User: A loop tryptophan stands out in this site on YycF, a transcriptional regulatory protein from Bacillota. How does my minibinder meet it?

Target: MEIKIEGLFINPYKRTVIDKNDKHIYLTAKEFDLLYFLSSHKGQVFTKEQIYENVWGYDNAPDASNLSSFIRKLRLKIEPHPDNPRYIITVWGVGYKFSEK

Starting binder: SRRRLRRLLDRLIRAYQQSRSRRFRRVLLNAIIAVSRAILASGPPPGERKFVQNVLDEAKDQKAFQ

Computed backbone of the complex, before any changes:
Amino acid sequence: MEIKIEGLFINPYKRTVIDKNDKHIYLTAKEFDLLYFLSSHKGQVFTKEQIYENVWGYDNAPDASNLSSFIRKLRLKIEPHPDNPRYIITVWGVGYKFSEK
Amino acid sequence: SRRRLRRLLDRLIRAYQQSRSRRFRRVLLNAIIAVSRAILASGPPPGERKFVQNVLDEAKDQKAFQ
């Protein structure tokens, strides 16, 4: 099911992300899974633990404390301004959400 | 008191989110870290401890990104 957000087009069948200029944004498998998970639940706040369980499940990343770093890497690829993001929003003290717009 | 420190922490976070100054954002991150550590040292209940620990971790990550 394709997800369309202001400036991003996410295709889960092709596992592609295209910006508003028809340019492909190349993501690793887990970067795509994280983006698709959050963007499929726009506005819903997830804790770090909830994100980790839903995206990494049985594939256990060795260091769950690295989610912030992984979010930073994803922001660098998809955000116009990664240090003031518009898509993946930090909810301080709780976790992250995908913007409703 | 821990309640006053928590209110200060909330104000610092809000100010950080609203600031456009890189220099001021760095000052705010240092303040968020210091206040978070003070709250954690006061022995807060588990829910507040988790919340404040997450704030501390995020502030450290943001500081490293700067």

Reply: All structures and outcomes here are predictions, not measurements. That tryptophan, target W92, touches binder I13 and Y16 on helix 1, and V55, E58, A59 and Q62 on helix 3. Each mutant is compared with the parent, the best design so far.

User: Does I13L with F65D improve or worsen binding?

Reply: It worsens predicted binding. L13 still touches target W92, while D65, on helix 3, keeps the phenylalanine's contact with target R72 and adds a salt bridge. Neither replacement can be blamed separately.

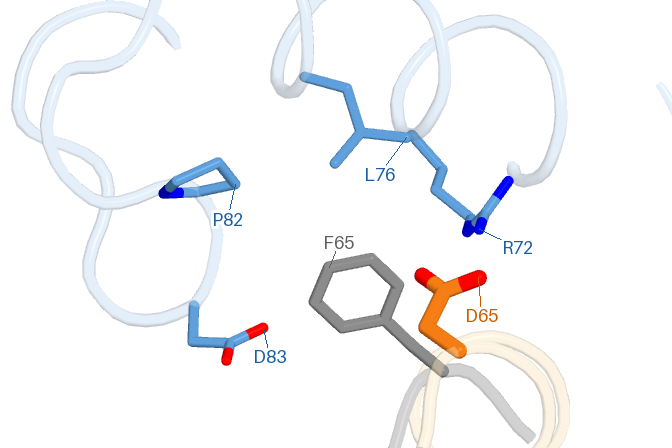
F65D near R72, L76, P82 and D83, with the old side chain gray, the new orange and target residues blue. In every panel, a dashed line is a polar contact in that particular model; the text counts only contacts that most of the models share.

User: Is binding impaired by I13W?

Reply: Yes, severely, in the prediction. Isoleucine rests against target W92, but the mutant finds no reliable placement, perhaps because a second tryptophan is too bulky there.

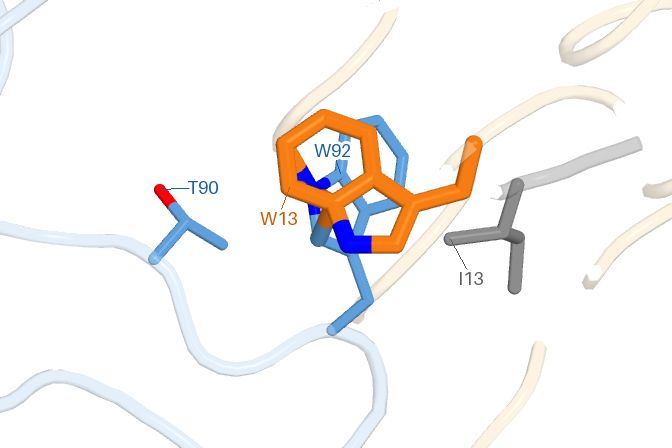
I13W beside target T90 and W92.

User: Predict the effect of V55S on complex formation.

Reply: It is predicted to be disfavoured. Serine only grazes target W92, where valine packs, and binder Q62 loses that ring too. New contacts elsewhere apparently cannot make up for the lost nonpolar cover.

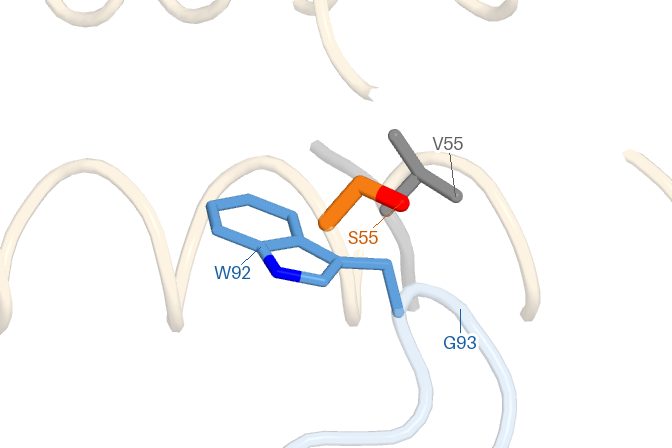
V55S beside target W92 and G93.

User: Does Q17M with E58F help or hurt?

Reply: The pair hurts predicted binding. Position 17, on helix 1, skims target W92 either way. F58 spreads across more surface but gives up glutamate's hydrogen bonds to target T90 and Y96, a plausible cost that this pairing cannot isolate.

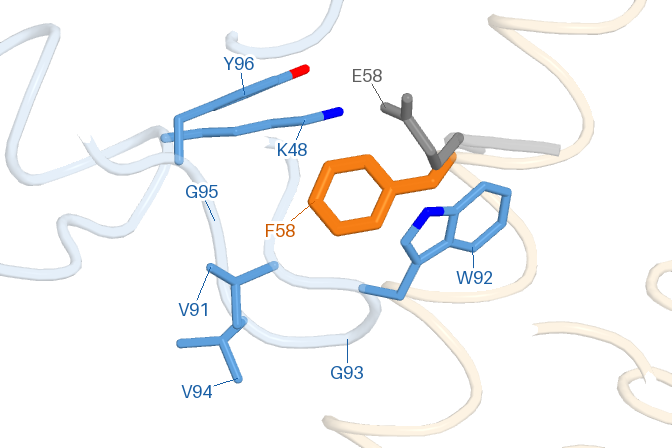
E58F among target K48, W92, V94 and Y96.

User: Is binding impaired by Q17V?

Reply: No, it is predicted to be preserved. Glutamine brushes target T90 and W92, and valine brushes only W92, so little changes. The starting design remains the parent.

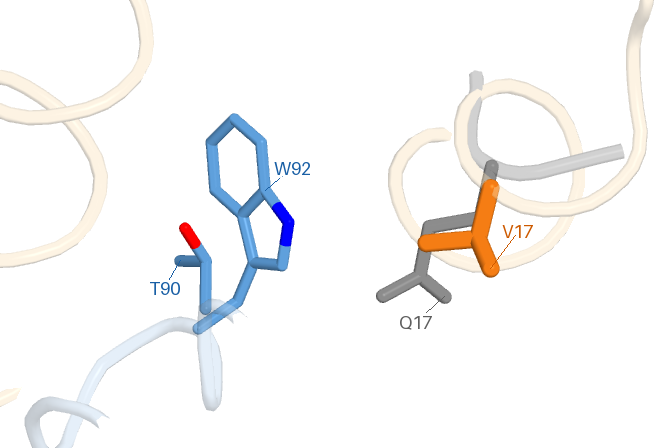
Q17V near target T90 and W92.

User: What does I32M do to complex formation?

Reply: It is predicted to favour it. From helix 2, isoleucine hardly reaches target W92, whereas the longer, flexible methionine settles against it, probably enclosing the ring better. Binder Q17 also packs there now, and binder R22 and D57 gain salt bridges to target D83 and K48, respectively. I32M is carried forward.

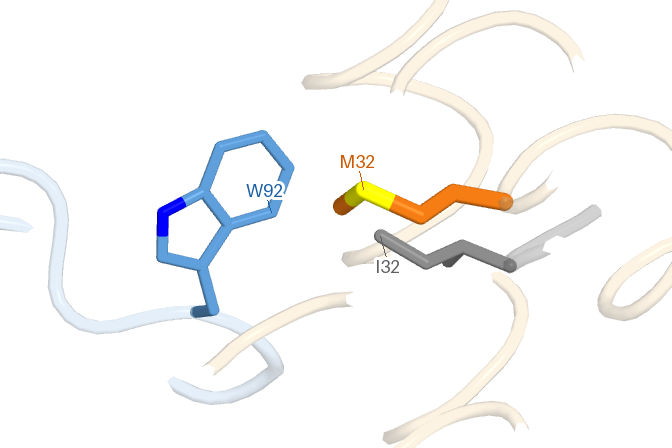
I32M beside target W92.

User: Can you tell me whether D61A improves or worsens binding?

Reply: It improves predicted binding. On helix 3, aspartate hydrogen-bonds to target S68, touches S69 and pairs with R72; alanine simply rests on S68. However, binder E58 now bonds to S68, and binder A64 meets R72. Removing the aspartate may free that serine for a better partner. D61A joins the parent.

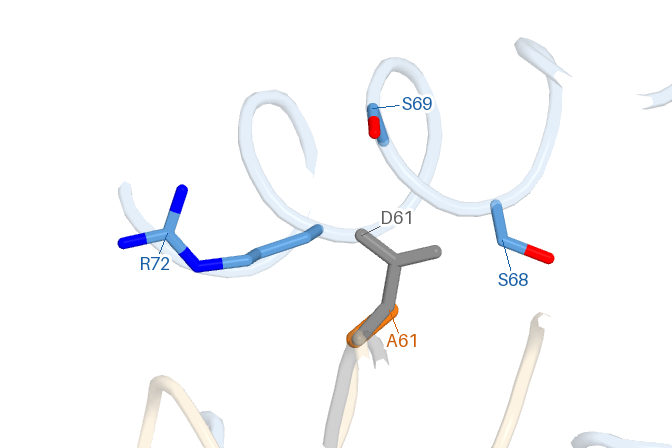
D61A beside target S68, S69 and R72.

User: Does K50R impair binding?

Reply: No, modelled binding is about the same. Either positive side chain on helix 3 forms a salt bridge with target E49. The parent keeps lysine.

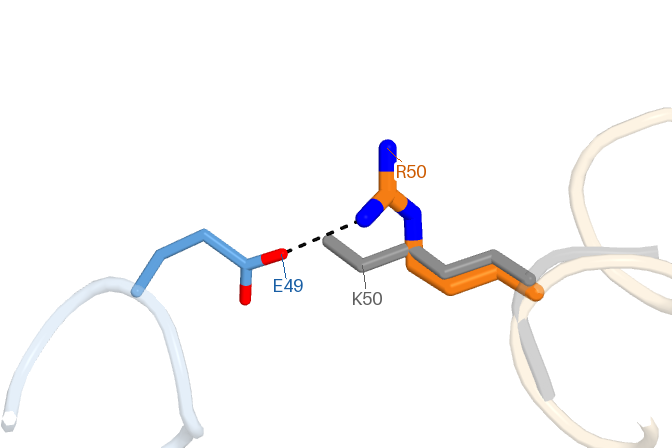
K50R beside target E49.

User: Predict the outcome of K50Y.

Reply: Complex formation is predicted to be disfavoured. Tyrosine touches and hydrogen-bonds to target E49 but cannot form the salt bridge, and binder F65 loses target P82 and D83. Since arginine is tolerated, positive charge seems useful here.

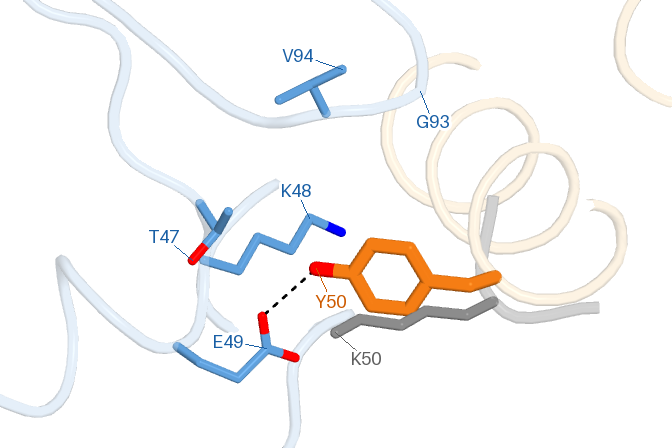
K50Y near target K48, E49 and V94.

User: Is binding better or worse with F51R?

Reply: Worse, as modelled. This helix 3 phenylalanine covers target W92 and G93. Arginine keeps only G93, and binder N54 loses its hydrogen bond to that glycine's backbone. A charged group seems a poor substitute for ring packing.

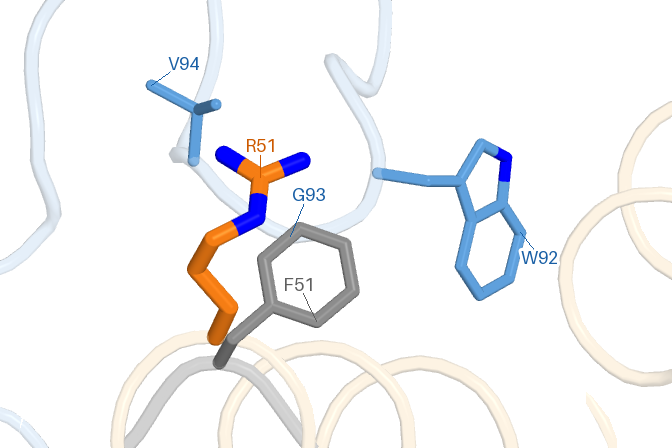
F51R beside target W92, G93 and V94.

User: Is binding impaired by E58K?

Reply: Yes, the predicted loss is large. Glutamate hydrogen-bonds to target S68, T90 and Y96 and pairs with R75; with lysine, no dependable arrangement emerges. Lysine cannot accept those bonds and would presumably repel the arginine.

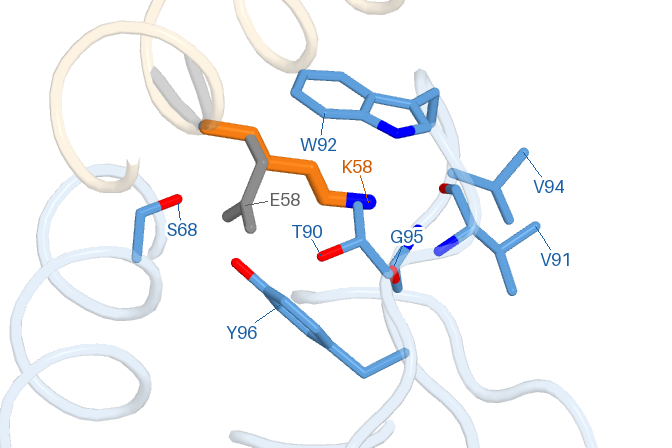
E58K laid onto the parent's pose, near target S68, T90, W92 and Y96.

User: How does F65M affect complex formation?

Reply: It is predicted to leave it essentially unaffected. Methionine retains phenylalanine's packing against target R72, L76 and P82, losing only D83, so an aromatic ring appears unnecessary. The parent stays.

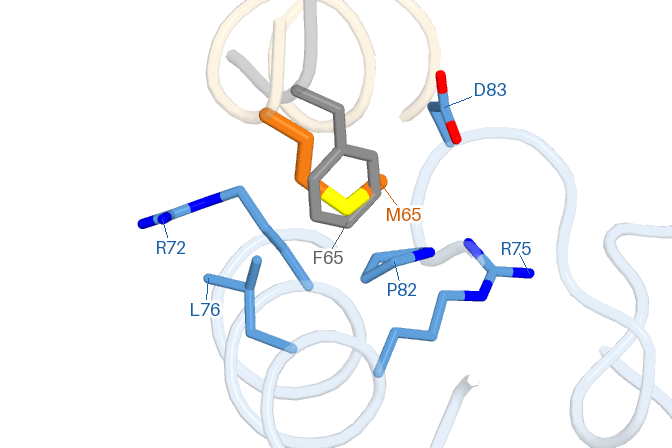
F65M among target R72, L76, P82 and D83.

User: Does Y16I with E58Q improve or worsen binding?

Reply: It greatly worsens predicted binding. I16 keeps tyrosine's contact with target W92. Q58 also touches that ring, but trades glutamate's polar network for a bond to the backbone of target T90. The binder shifts, losing its links to target D83 and E49. This mutant alone cannot separate the replacements.

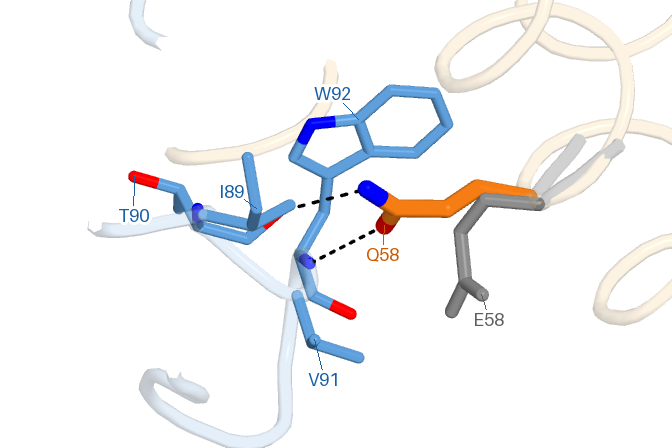
E58Q near target T90 and W92, with the old binder laid onto the new pose.

User: Does binding suffer with R25E?

Reply: Yes, it is predicted to fall sharply. Arginine on helix 2 donates a hydrogen bond to the backbone of target D83, while glutamate makes no lasting contact. The two acids may also repel each other.

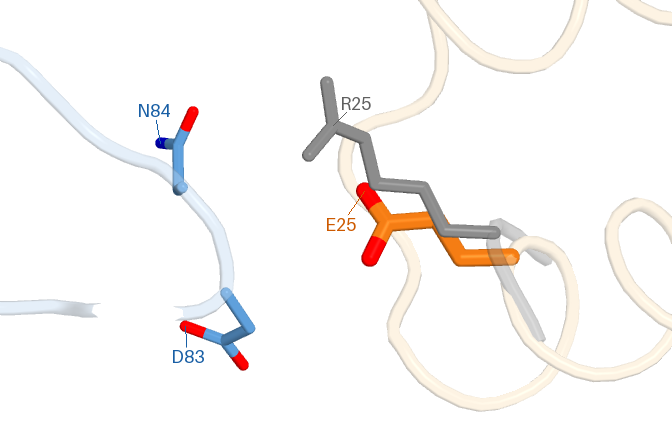
R25E near target D83 and N84.

User: Predict the outcome of Y16I with F65L.

Reply: Complex formation is predicted to be favoured. I16 still meets target W92, and L65 covers the same target residues as phenylalanine: R72, L76, P82 and D83. Binder Q62 gains a hydrogen bond to target T90, while binder A64 leaves R72. These small changes do not clearly explain the gain, and neither replacement earns sole credit. Both enter the parent.

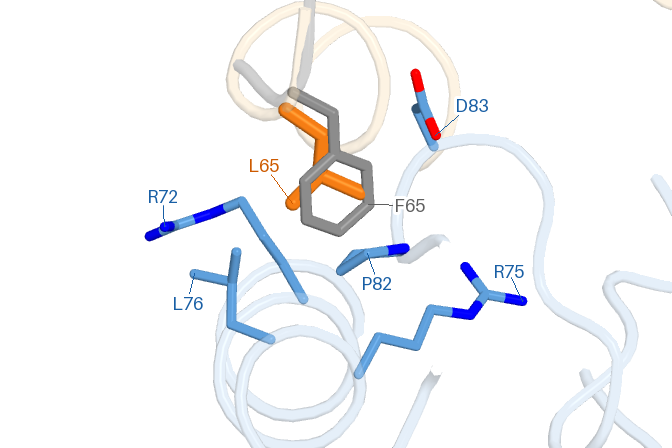
F65L among target R72, L76, P82 and D83.

User: Does M32P with L65D strengthen or weaken binding?

Reply: It is expected to weaken it. Proline loses methionine's hold on target W92 and may distort helix 2. Aspartate forms a salt bridge with target R72, but abandons most of leucine's packing and sits near the like-charged target D83. Either replacement could be responsible.

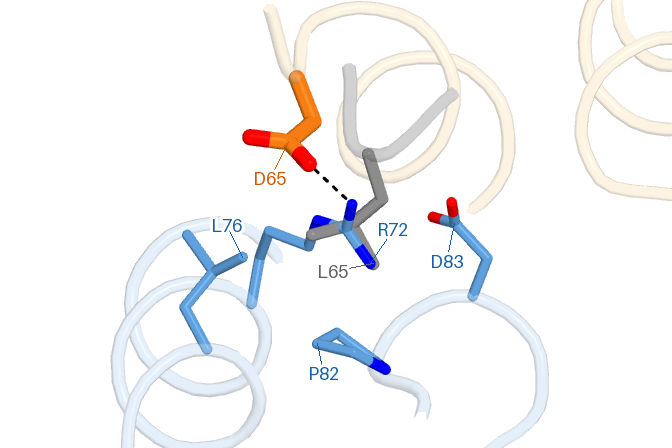
L65D among target R72, L76, P82 and D83.

User: Is binding impaired by A61L?

Reply: No, predicted binding is preserved. Packing moves from target S68 to I71 and R72, and binder E58 loses its bond to S68 as other contacts appear. Gains and losses may cancel, and the parent keeps alanine.

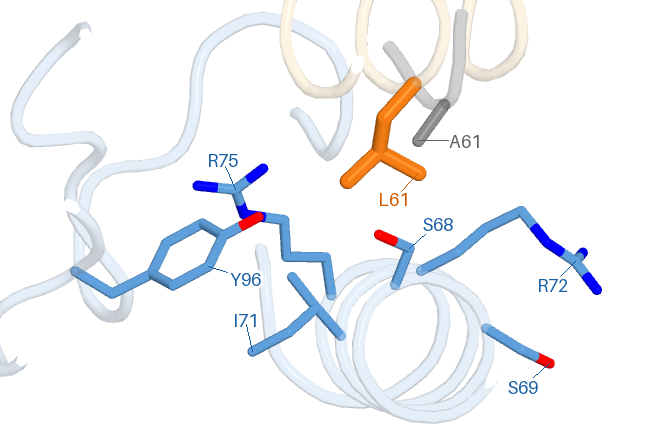
A61L near target S68, I71 and R72.

User: What does E58Q alone do to complex formation?

Reply: It is predicted to disfavour it strongly. Glutamate's network with target S68, T90, Y96 and R75 gives way to an uncertain placement of the binder. Glutamine is similar in size but neutral, so the negative charge seems essential, consistent with the lysine and phenylalanine mutants.

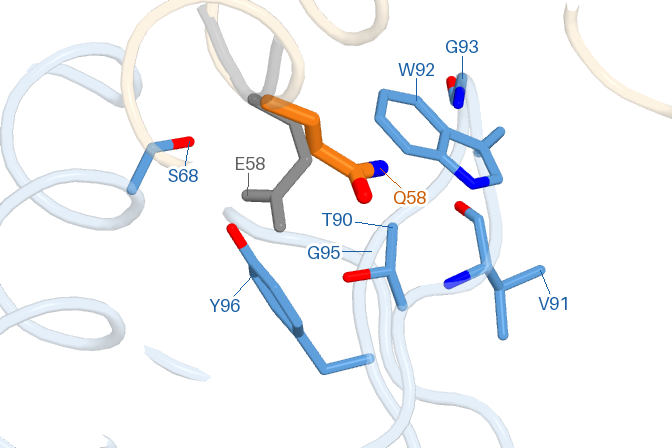
E58Q laid onto the parent's pose, near target S68, T90, W92 and Y96.

User: Does L65N improve or worsen binding?

Reply: It worsens computed binding. Asparagine bonds to the backbone of target S68 and touches S69 and R72, but leaves leucine's partners L76, P82 and D83. Salt bridges to target K48 and E49 also disappear. A small polar side chain probably suits this partly nonpolar patch poorly.

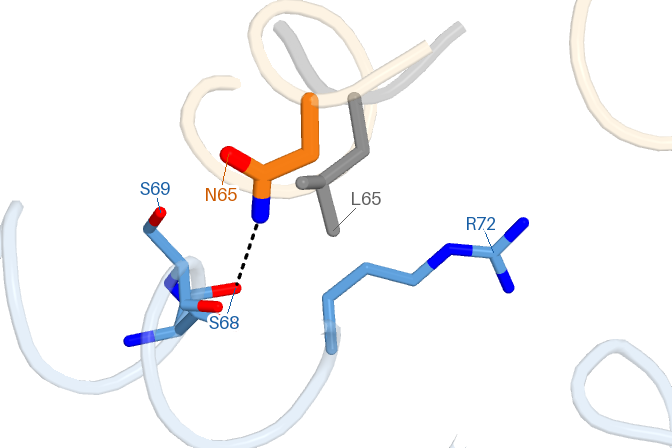
L65N near target S68, S69 and R72, with the old binder laid onto the new pose.

User: Which design comes out best?

Reply: The one carrying Y16I, I32M, D61A and F65L: SRRRLRRLLDRLIRAIQQSRSRRFRRVLLNAMIAVSRAILASGPPPGERKFVQNVLDEAKAQKALQ

It is predicted to bind far better than the start, with a confidently modelled interface.

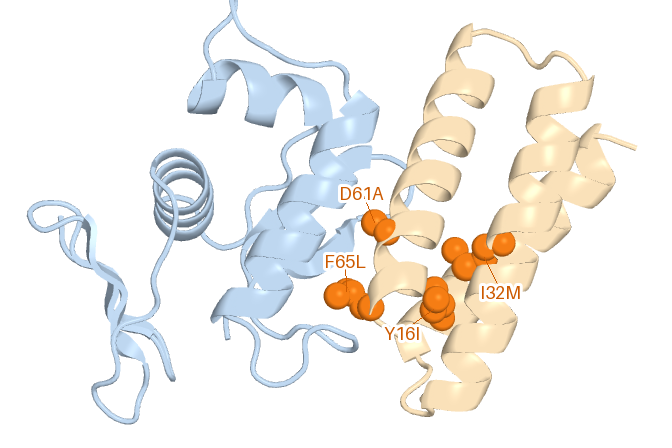
The final complex, target pale blue and binder pale orange, with side chains that differ from the start as orange spheres.

User: What does this target want from a binder?

Reply: The predictions favour a largely nonpolar enclosure for target W92, built from binder I13, I16, M32, F51, V55 and A59. They especially favour glutamate at binder position 58, facing target S68, T90, Y96 and R75, and arginine at 25, reaching the backbone of target D83. Elsewhere on the binder, they prefer lysine or arginine at 50, alanine or leucine over aspartate at 61, and a sizeable hydrophobic residue at 65.

They disfavour tryptophan at 13, polar replacements at 51, 55 and 65, an acid at 25, and losing the charge at 50 or 58, even when the replacement brings new contacts.